The target was a 3-oxoacyl-(acyl-carrier-protein) synthase from Owenweeksia hongkongensis, or possibly one domain of it. The site spanned strands, helices and loops, with hydrophobic side chains lying among charged ones.

Target sequence: MTDLNVTSWSKITSVGIWQDGKPVLHFNEDKDASSKLKSAYKELGLSYPKFFKMDGLCKIGLLASELLLDSEVKEKYEDDEIALILSNNHSSLQSDADHVKQYTEGSASPAVFVYTLPNIVIGEICIRHKLLGESNFYIFEDFRSNQLLEQASLLMNTTPTKACLVGWLEYYENTFEAVFFLLEKEGANPATIQLLDTIKDTQY

The binder was a 116-residue nanobody with this starting sequence: EVKLVESGGGLVQPGGSLRLSCAASGSTLRFYIMGWYRQTPGKQRDLVADIPNYGEANYGDSVKGRFTISRDNTKNTVYLQMNSLKPEDTAVYYCYGWLGRNRDYWGQGTQVTVSS

Predicted structure:
């Protein structure tokens, strides 16, 4: 198998934001998810107004990727050399639930329909960072580090891909989690199933 | 452009106190973590204390209860209050700042000498 390394990772939960095991931001537990994500946008210094048009899943995906795709990474690789491999257990559950509620109450919002598609998160990240490489979104019952690593290795061996942004994200009823990994060919921390599972399962 | 500048080091007798400060410039973002490390000749840099923008400070075992770290985010400045100083606290103290991923920043260091 191709030797891949985790050179950085980001984790966003309803409690806070961490990168490489270090705290970036702690959320006020009395705030709802929208307010928490607005504060994250400000604290990370983003200047991307389209963020406020995104649904919750897209917002956490964008924030988690922003922490990893900084200027150093973007200068290191060509636009088609960074692949994006995301995964989720039920794609856009919050938007699907919102759509059903509105239908039951006699109306449905066209904007909610747009954000029920799983590829929207990938699209938003690719647009933000001008990524032109491979991108895939997988639906798994739970976090599948073995399958994500297998897909990253496949892309590294069969496409121009030299780095992979690999992620898991969920958003439902004011709770959320995004865990993203930057995988590269060179690094100090081999990308193993155990390492990814440890990072995913660690609570802060 | 990002620079960390330490001050407050010097010579002090055992049992004495010093306060180090470190001002950061060249960044419009507050560092996610600021802190202090120390190094004696021939040894690795050791964590003295660090403090995130939020939450609790983290201290090395040998300084817990004697040293206190604090920060002023409006001045982008971190402080280390060192009380009950011991000869083994003698070292060069380095200011540290972290802005995520590979963006670690270090000051030039300031000498602290505890001598009877």
């Amino acid at each position: 198998m191709t030797d891949l390394n985790v050179t950085s990772w980001s984790k966003i939960t309803s409690v806070g934001i961490w990168q490489d095991g270090k705290p970036v931001l702690h959320f006020n537990e009395d705030k709802d998810a929208s307010s928490k994500l607005k504060s994250a946008y400000k604290e990370l210094g983003l200047s991307y107004p389209k963020f406020f048009k995104m649904d919750g899943l897209c917002k956490i995906g964008l924030l988690a990727s922003e922490l990893l795709l900084d200027s150093e990474v973007k200068e290191k690789y060509e636009d088609d050399e960074i692949a994006l491999i995301l995964s989720n257990n039920h794609s856009s559950l919050q938007s699907d639930a919102d759509h059903v509620k509105q239908y039951t109450e006699g109306s449905a919002s066209p904007a909610v329909f747009v954000y029920t598609l799983p590829n929207i998160v990938i699209g938003e990240i690719c647009i933000r960072h001008k990524l032109l490489g491979e991108s895939n979104f997988y639906i798994f019952e739970d976090f599948r580090s073995n399958q994500l690593l297998e897909q990253a290795s496949l892309l590294m061996n069969t496409t121009p891909t030299k780095a992979c942004l690999v992620g898991w994200l969920e958003y439902y009823e004011n709770t959320f989690e995004a865990v993203f990994f930057l995988l590269e060919k060179e690094g100090a921390n081999p990308a193993t199933i155990q390492l990814l599972d440890t990072i995913k399962d660690t609570q802060y | 452009e990002v620079k960390l500048v330490e001050s407050g080091g010097g010579l002090v007798q055992p049992g004495g106190s010093l306060r180090l400060s470190c001002a950061a410039s060249g960044s419009t973002l507050r560092f996610y973590i600021m802190g202090w490390y120390r190094q004696t000749p021939g040894k690795q840099r050791d964590l003295v204390a660090d403090i995130p923008n939020y939450g609790e400070a983290n201290y090395g075992d040998s300084v817990k209860g004697r040293f206190t770290i604090s920060r002023d985010n409006t001045k982008n400045t971190v402080y280390l209050q060192m009380n009950s100083l011991k000869p083994e606290d003698t070292a060069v103290y380095y200011c540290y700042g972290w802005l995520g991923r590979n963006r670690d920043y270090w000051g030039q260091g300031t000498q602290v000498t505890v001598s009877s």

All structures and binding effects were computed from a model of the interface, not measured. Residues are numbered sequentially along each chain, not by an antibody scheme.

At the start, the binder's CDR1 and CDR2 loops lay against the target strand from Lys22 to His26, with CDR1 also reaching the target's helical Glu43 and Leu44. CDR3 extended from target Gln19 and Lys22 to the acidic pair Asp70 and Glu72. Each step mutated the incumbent, meaning the best binder design so far, and was judged against it.

## Step 1: Arg30Asn

What Arg30Asn did to predicted binding was strengthen it. The CDR1 arginine had formed a salt bridge with target Glu43, whereas asparagine found no lasting partner. The contacts did not explain the gain, although an exposed salt bridge often repays little of the cost of ordering and desolvating its side chains. Asn30 was carried forward.

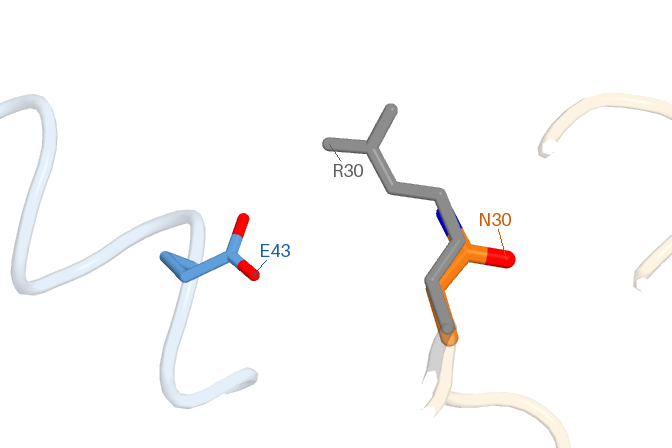
Arg30Asn beside target Glu43, with the old side chain gray, the new one orange and the target blue. Here and below, any dashes link polar atoms that lie close in one sampled model; the text counts only contacts that most of the models share.

## Step 2: Trp98Gln and Arg101Pro

As a result of Trp98Gln and Arg101Pro, both in CDR3, much predicted affinity was lost. Trp98 had rested against target Gln19, Lys22 and Val24. Arg101 had touched target Ser8, made a backbone hydrogen bond to Gln19 and formed salt bridges with Asp70 and Glu72.

The variant could not be placed reliably and was dropped. Glutamine lacks tryptophan's broad ring, and proline has neither a charge nor a backbone NH, so either mutation could have been responsible.

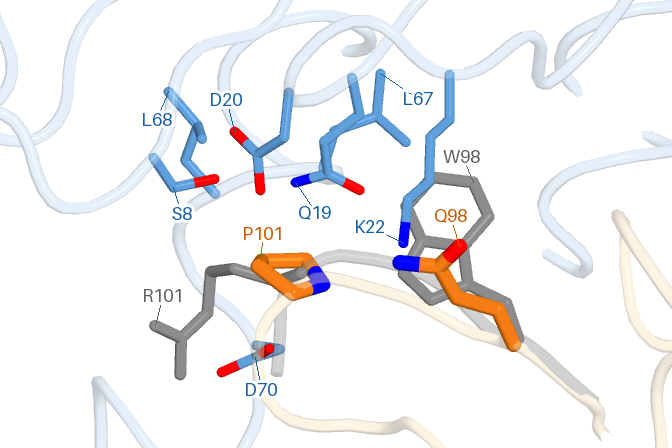
Trp98Gln and Arg101Pro laid onto the earlier pose, with target Ser8, Gln19, Lys22 and Asp70.

## Step 3: Asn53Gly

Under Asn53Gly, the modelled affinity moved downward, and the incumbent stayed. The CDR2 asparagine had hydrogen-bonded to target Glu43, while glycine made no persistent contact. Farther off, binder Asn102 lost its hydrogen bond to target Glu72. Those losses may have mattered, or glycine's flexibility may have loosened the loop.

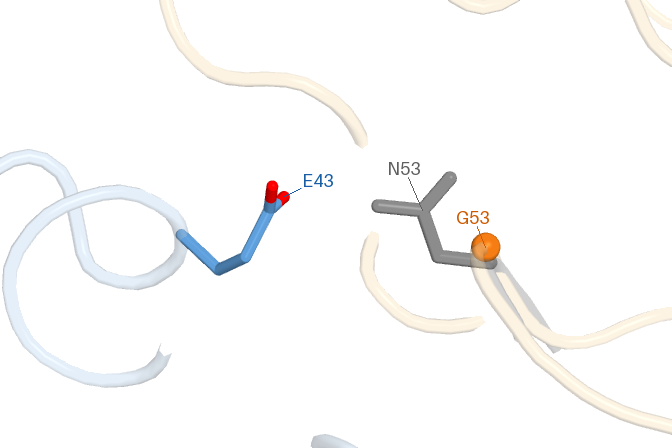
Asn53Gly next to target Glu43.

## Step 4: Tyr54Phe and Arg101Thr

For Tyr54Phe with Arg101Thr, the computed binding outlook was negative. In CDR2, phenylalanine kept tyrosine's contact with target Leu25 and added His26. Thr101 hydrogen-bonded to target Ser8, Gln19 and Asp20, but gave up the salt bridges to Asp70 and Glu72. Binder Asn102 gained contacts with that acidic pair, while binder Asn53 lost its bond to target Glu43.

Neutral hydrogen bonds may have been a poor substitute for a positive charge here, though neither mutation was tested alone. Both were discarded.

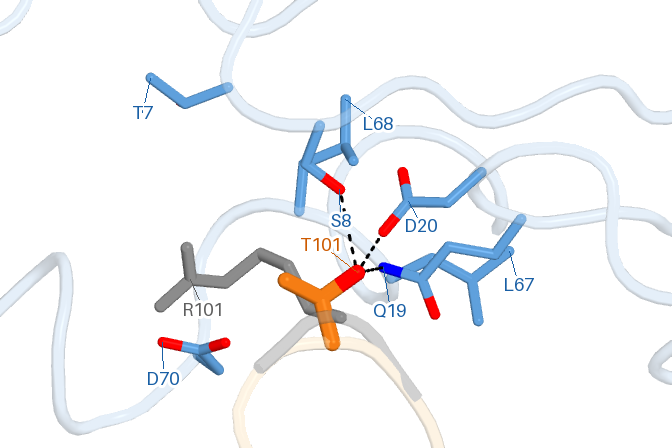
Arg101Thr among target Ser8, Gln19, Asp20 and Asp70.

## Step 5: Gly100Arg

Predicted affinity after Gly100Arg was greatly reduced. The CDR3 glycine had only grazed target Gln19, yet with arginine there the model found no dependable binding arrangement. The loop may have needed glycine's backbone freedom, or lacked room for a large side chain. Gly100 was retained.

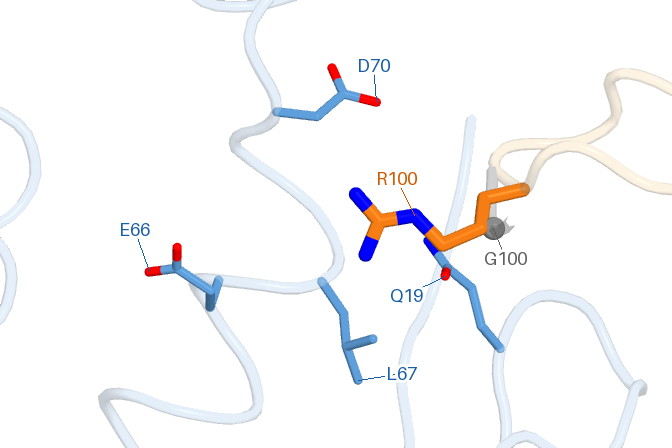
Gly100Arg with target Gln19, Glu66, Leu67 and Asp70.

## Step 6: Ile33Pro and Asp104Glu

What Ile33Pro and Asp104Glu did to modelled binding was weaken it sharply. Ile33 in CDR1 had lain against target Lys22 and Pro23, but proline merely brushed Pro23. In CDR3, the longer Glu104 turned a faint contact with target Lys22 into a salt bridge.

The binder also shifted. Its Tyr54 moved from target Leu25 to Lys42, its Trp98 left target Val24, and its Asn53 rearranged against target Glu43. Disrupted packing along the strand plausibly outweighed the new charge pair, and neither mutation was kept.

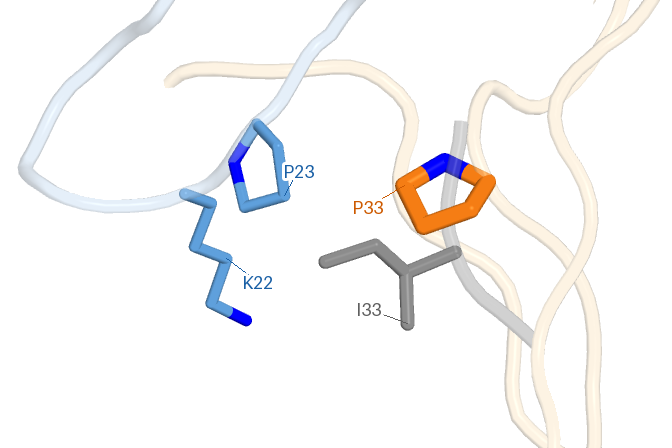
Ile33Pro beside target Lys22 and Pro23.

## Step 7: Tyr54Arg and Arg101Ser

As a result of Tyr54Arg and Arg101Ser, expected affinity fell steeply. The pair removed both the aromatic ring on target Leu25 and the long cationic side chain that reached target Asp70 and Glu72. No trustworthy complex emerged, and the incumbent stood. Suspicion again fell on losing Arg101, but the accompanying mutation prevented a firm attribution.

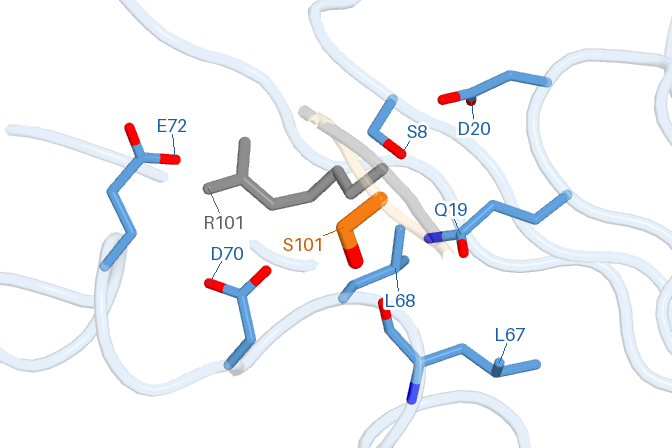
Arg101Ser laid onto the earlier pose, near target Ser8, Gln19, Asp70 and Glu72.

## Step 8: Tyr32Glu

Under Tyr32Glu, predicted affinity moved far downward. The CDR1 tyrosine had covered target Val24, and the glutamate variant had no well-defined placement. A carboxylate probably suited this spot poorly, since it offered little to a hydrophobic surface and brought negative charge near target Glu43. The mutation was rejected.

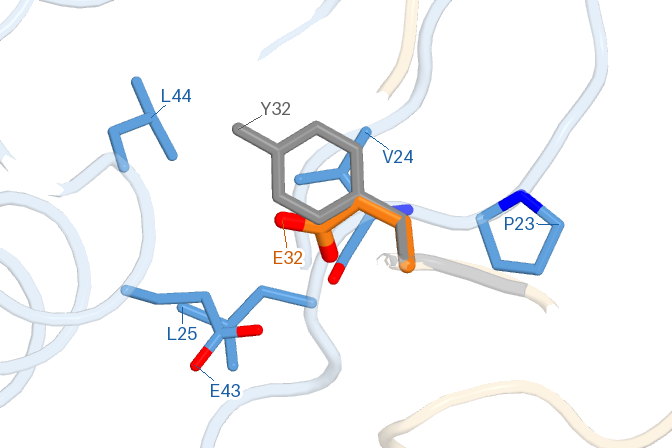
Tyr32Glu laid onto the earlier pose, with target Val24, Glu43 and Leu44.

## Step 9: Leu29Val

For Leu29Val, the predicted binding outlook was positive. Leucine in CDR1 had pressed against target Gly45, whereas the shorter valine lightly skimmed the stretch from Lys42 to Gly45. A compact, branched side chain may have fitted this helix end more easily.

Binder Asn53 lost its hydrogen bond to target Glu43 despite the gain, suggesting that this bond alone did not explain step 3. Val29 joined Asn30 in the incumbent.

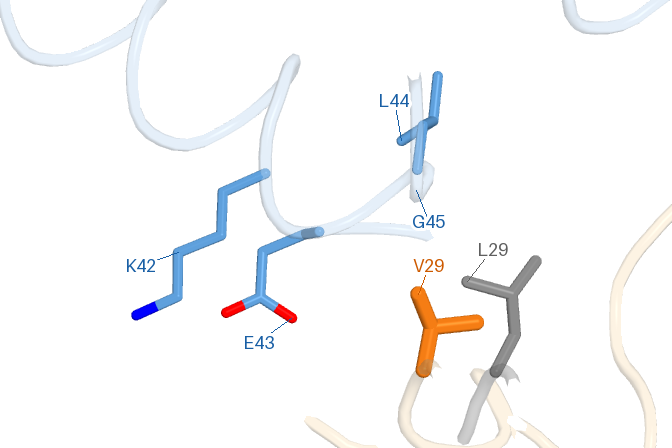
Leu29Val alongside target Lys42, Glu43, Leu44 and Gly45.

## Step 10: Val29Ala and Asn53Gly

Computed affinity after Val29Ala and Asn53Gly was reduced. Alanine kept faint contacts with target Glu43 through Gly45 but no longer reached Lys42, and glycine lost asparagine's light touch on Glu43. New packing of binder Tyr54 on target Glu43, and of binder Arg101 on target Asp70, did not compensate. Because Asn53Gly had already been unfavorable alone, alanine's own effect remained unclear. Neither was adopted.

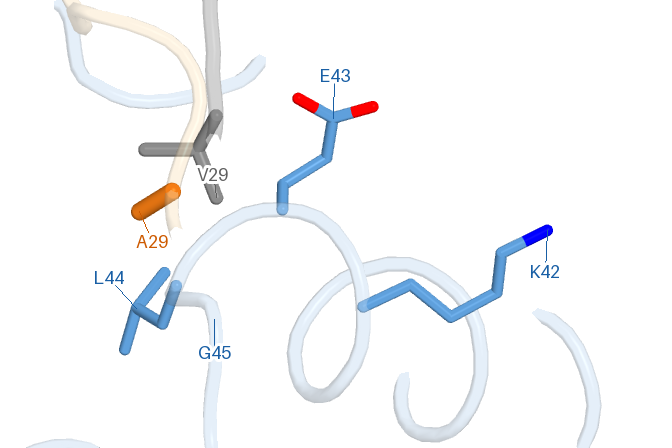
Val29Ala alongside target Lys42, Glu43, Leu44 and Gly45.

## Step 11: Tyr32Phe and Asn102Arg

Together, Tyr32Phe and Asn102Arg strengthened predicted binding. Phe32 kept the ring on target Val24 and also met Leu44. In CDR3, Arg102 replaced a hydrogen bond to target Glu72 with a salt bridge, while its neighbor Arg101 settled against target Gln19 and Asp70.

Both mutations made chemical sense, with a less polar ring on hydrophobic residues and a cation beside an acid, but their contributions could not be separated. Both entered the incumbent.

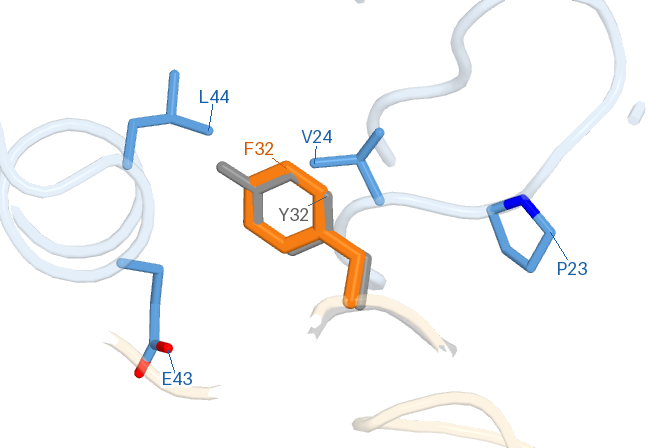
Tyr32Phe with target Pro23, Val24, Glu43 and Leu44.

## Step 12: Arg102Asp

As a result of Arg102Asp, a great deal of modelled affinity was lost. The salt bridge with target Glu72 gave way to two negative charges close together, and binder Arg101 lost its packing against target Gln19. Repulsion was the likeliest cause, and Arg102 stayed.

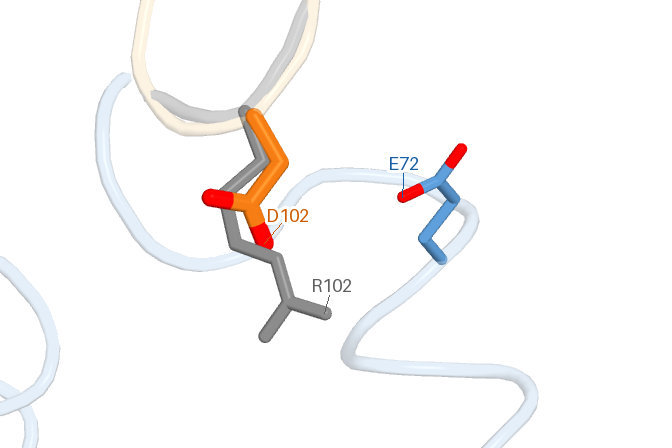
Arg102Asp next to target Glu72.

## Step 13: Asn30Arg and Asn53Gly

Under Asn30Arg and Asn53Gly, expected affinity moved downward. Arginine restored the original salt bridge to target Glu43 where Asn30 had been unengaged, and glycine removed Asn53's marginal contact with the same residue. The result agreed with steps 1 and 3, which had each favored asparagine. The incumbent was unchanged.

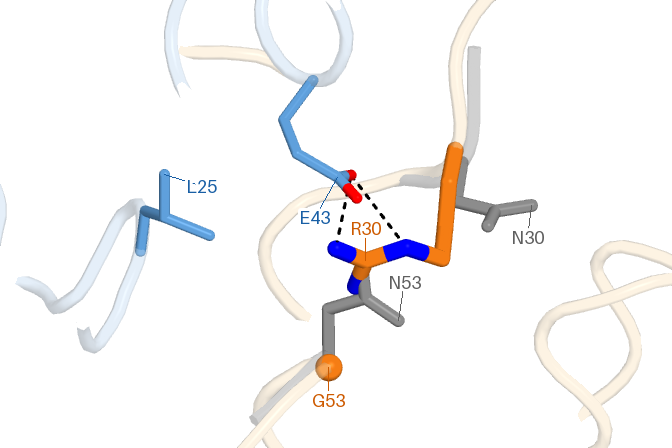
Asn30Arg and Asn53Gly with target Leu25 and Glu43.

## Step 14: Tyr54Asn

For Tyr54Asn, the computed binding outlook was about neutral. Tyrosine had leaned on target Leu25 and Glu43 and hydrogen-bonded to the latter. Asparagine instead sat against target His26 and bonded to its backbone. Binder Asn53 regained its bond to target Glu43, while binder Arg101 lost packing on target Gln19. The exchanges apparently balanced, and Tyr54 remained.

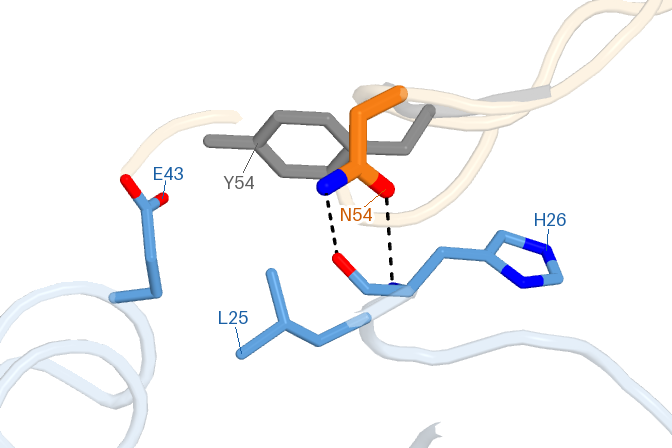
Tyr54Asn among target Leu25, His26 and Glu43.

## Step 15: Arg102Thr

Predicted affinity after Arg102Thr was essentially unchanged. Threonine hydrogen-bonded to target Glu72 in place of the salt bridge, and binder Arg101 lost packing on target Asp70. A neutral polar partner for Glu72 thus seemed sufficient, which cautioned against crediting step 11 to the new charge. The incumbent kept Arg102.

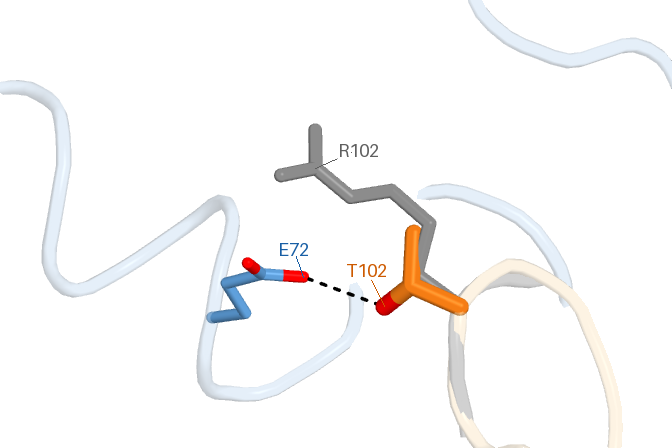
Arg102Thr next to target Glu72.

## Step 16: Val29Thr

What Val29Thr did to modelled binding was leave it much as it was. Threonine, similar to valine in shape, still grazed target Glu43 through Gly45, though not Lys42. Binder Asn53 gained a hydrogen bond to target Glu43, and binder Tyr54 gained packing on target Val24 and a bond to the His26 backbone. These additions brought no clear benefit, so Val29 stayed.

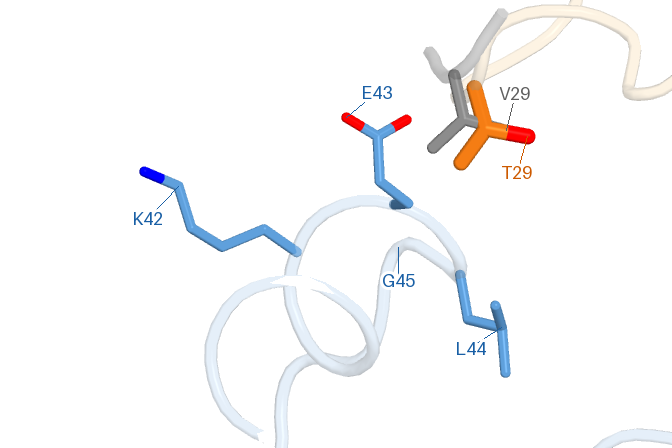
Val29Thr alongside target Lys42, Glu43, Leu44 and Gly45.

## Step 17: Arg102Tyr

As a result of Arg102Tyr, predicted affinity declined. The salt bridge to target Glu72 disappeared, and tyrosine made only glancing contact with target Thr7. Unlike asparagine or threonine, the bulky ring supplied no bond to Glu72, which probably accounted for the difference. The mutation was set aside.

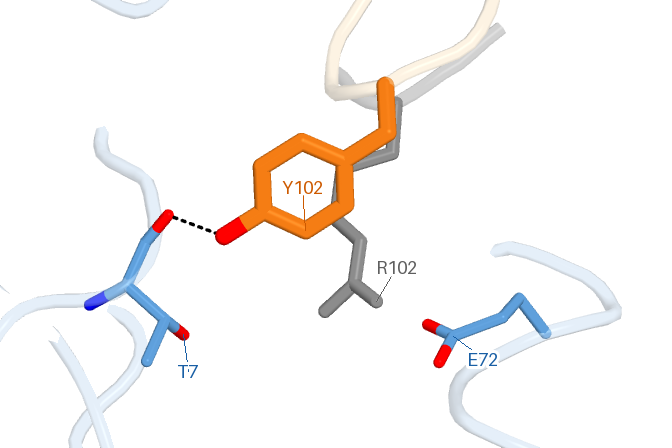
Arg102Tyr with target Thr7 and Glu72.

## The resulting design

The best design overall came from step 11 and carried Leu29Val, Arg30Asn, Tyr32Phe and Asn102Arg. Its predicted binding was far better than that of the starting nanobody, and its interface was modelled with confidence.

Final sequence: EVKLVESGGGLVQPGGSLRLSCAASGSTVNFFIMGWYRQTPGKQRDLVADIPNYGEANYGDSVKGRFTISRDNTKNTVYLQMNSLKPEDTAVYYCYGWLGRRRDYWGQGTQVTVSS

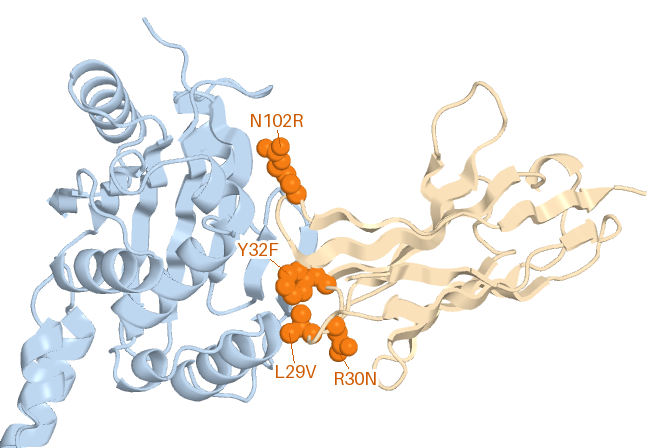
The whole final complex, with the target pale blue, the binder pale orange and the side chains that differ from the start as orange spheres.

## What this target wanted from a binder

The predictions favored hydrophobic cover for the target's strand, with binder Phe32 on target Val24 and Leu44, binder Ile33 and Pro52 around target Pro23, and binder Trp98 across target Gln19, Lys22 and Val24. At the target's acidic Asp70 and Glu72, they favored keeping binder Arg101, although it, like Ile33 and Trp98, was only ever replaced alongside another mutation. Binder position 102 did best with a side chain able to bond to target Glu72, with arginine and threonine about equal.

Around that core, the predictions preferred a compact valine or threonine at binder position 29, asparagine over arginine at 30, and asparagine over glycine at 53. Position 54 accepted either tyrosine or asparagine. They argued against acidic side chains at 32 and 102, tyrosine at 102 and arginine in place of Gly100, and, less certainly, against proline at 33 or 101.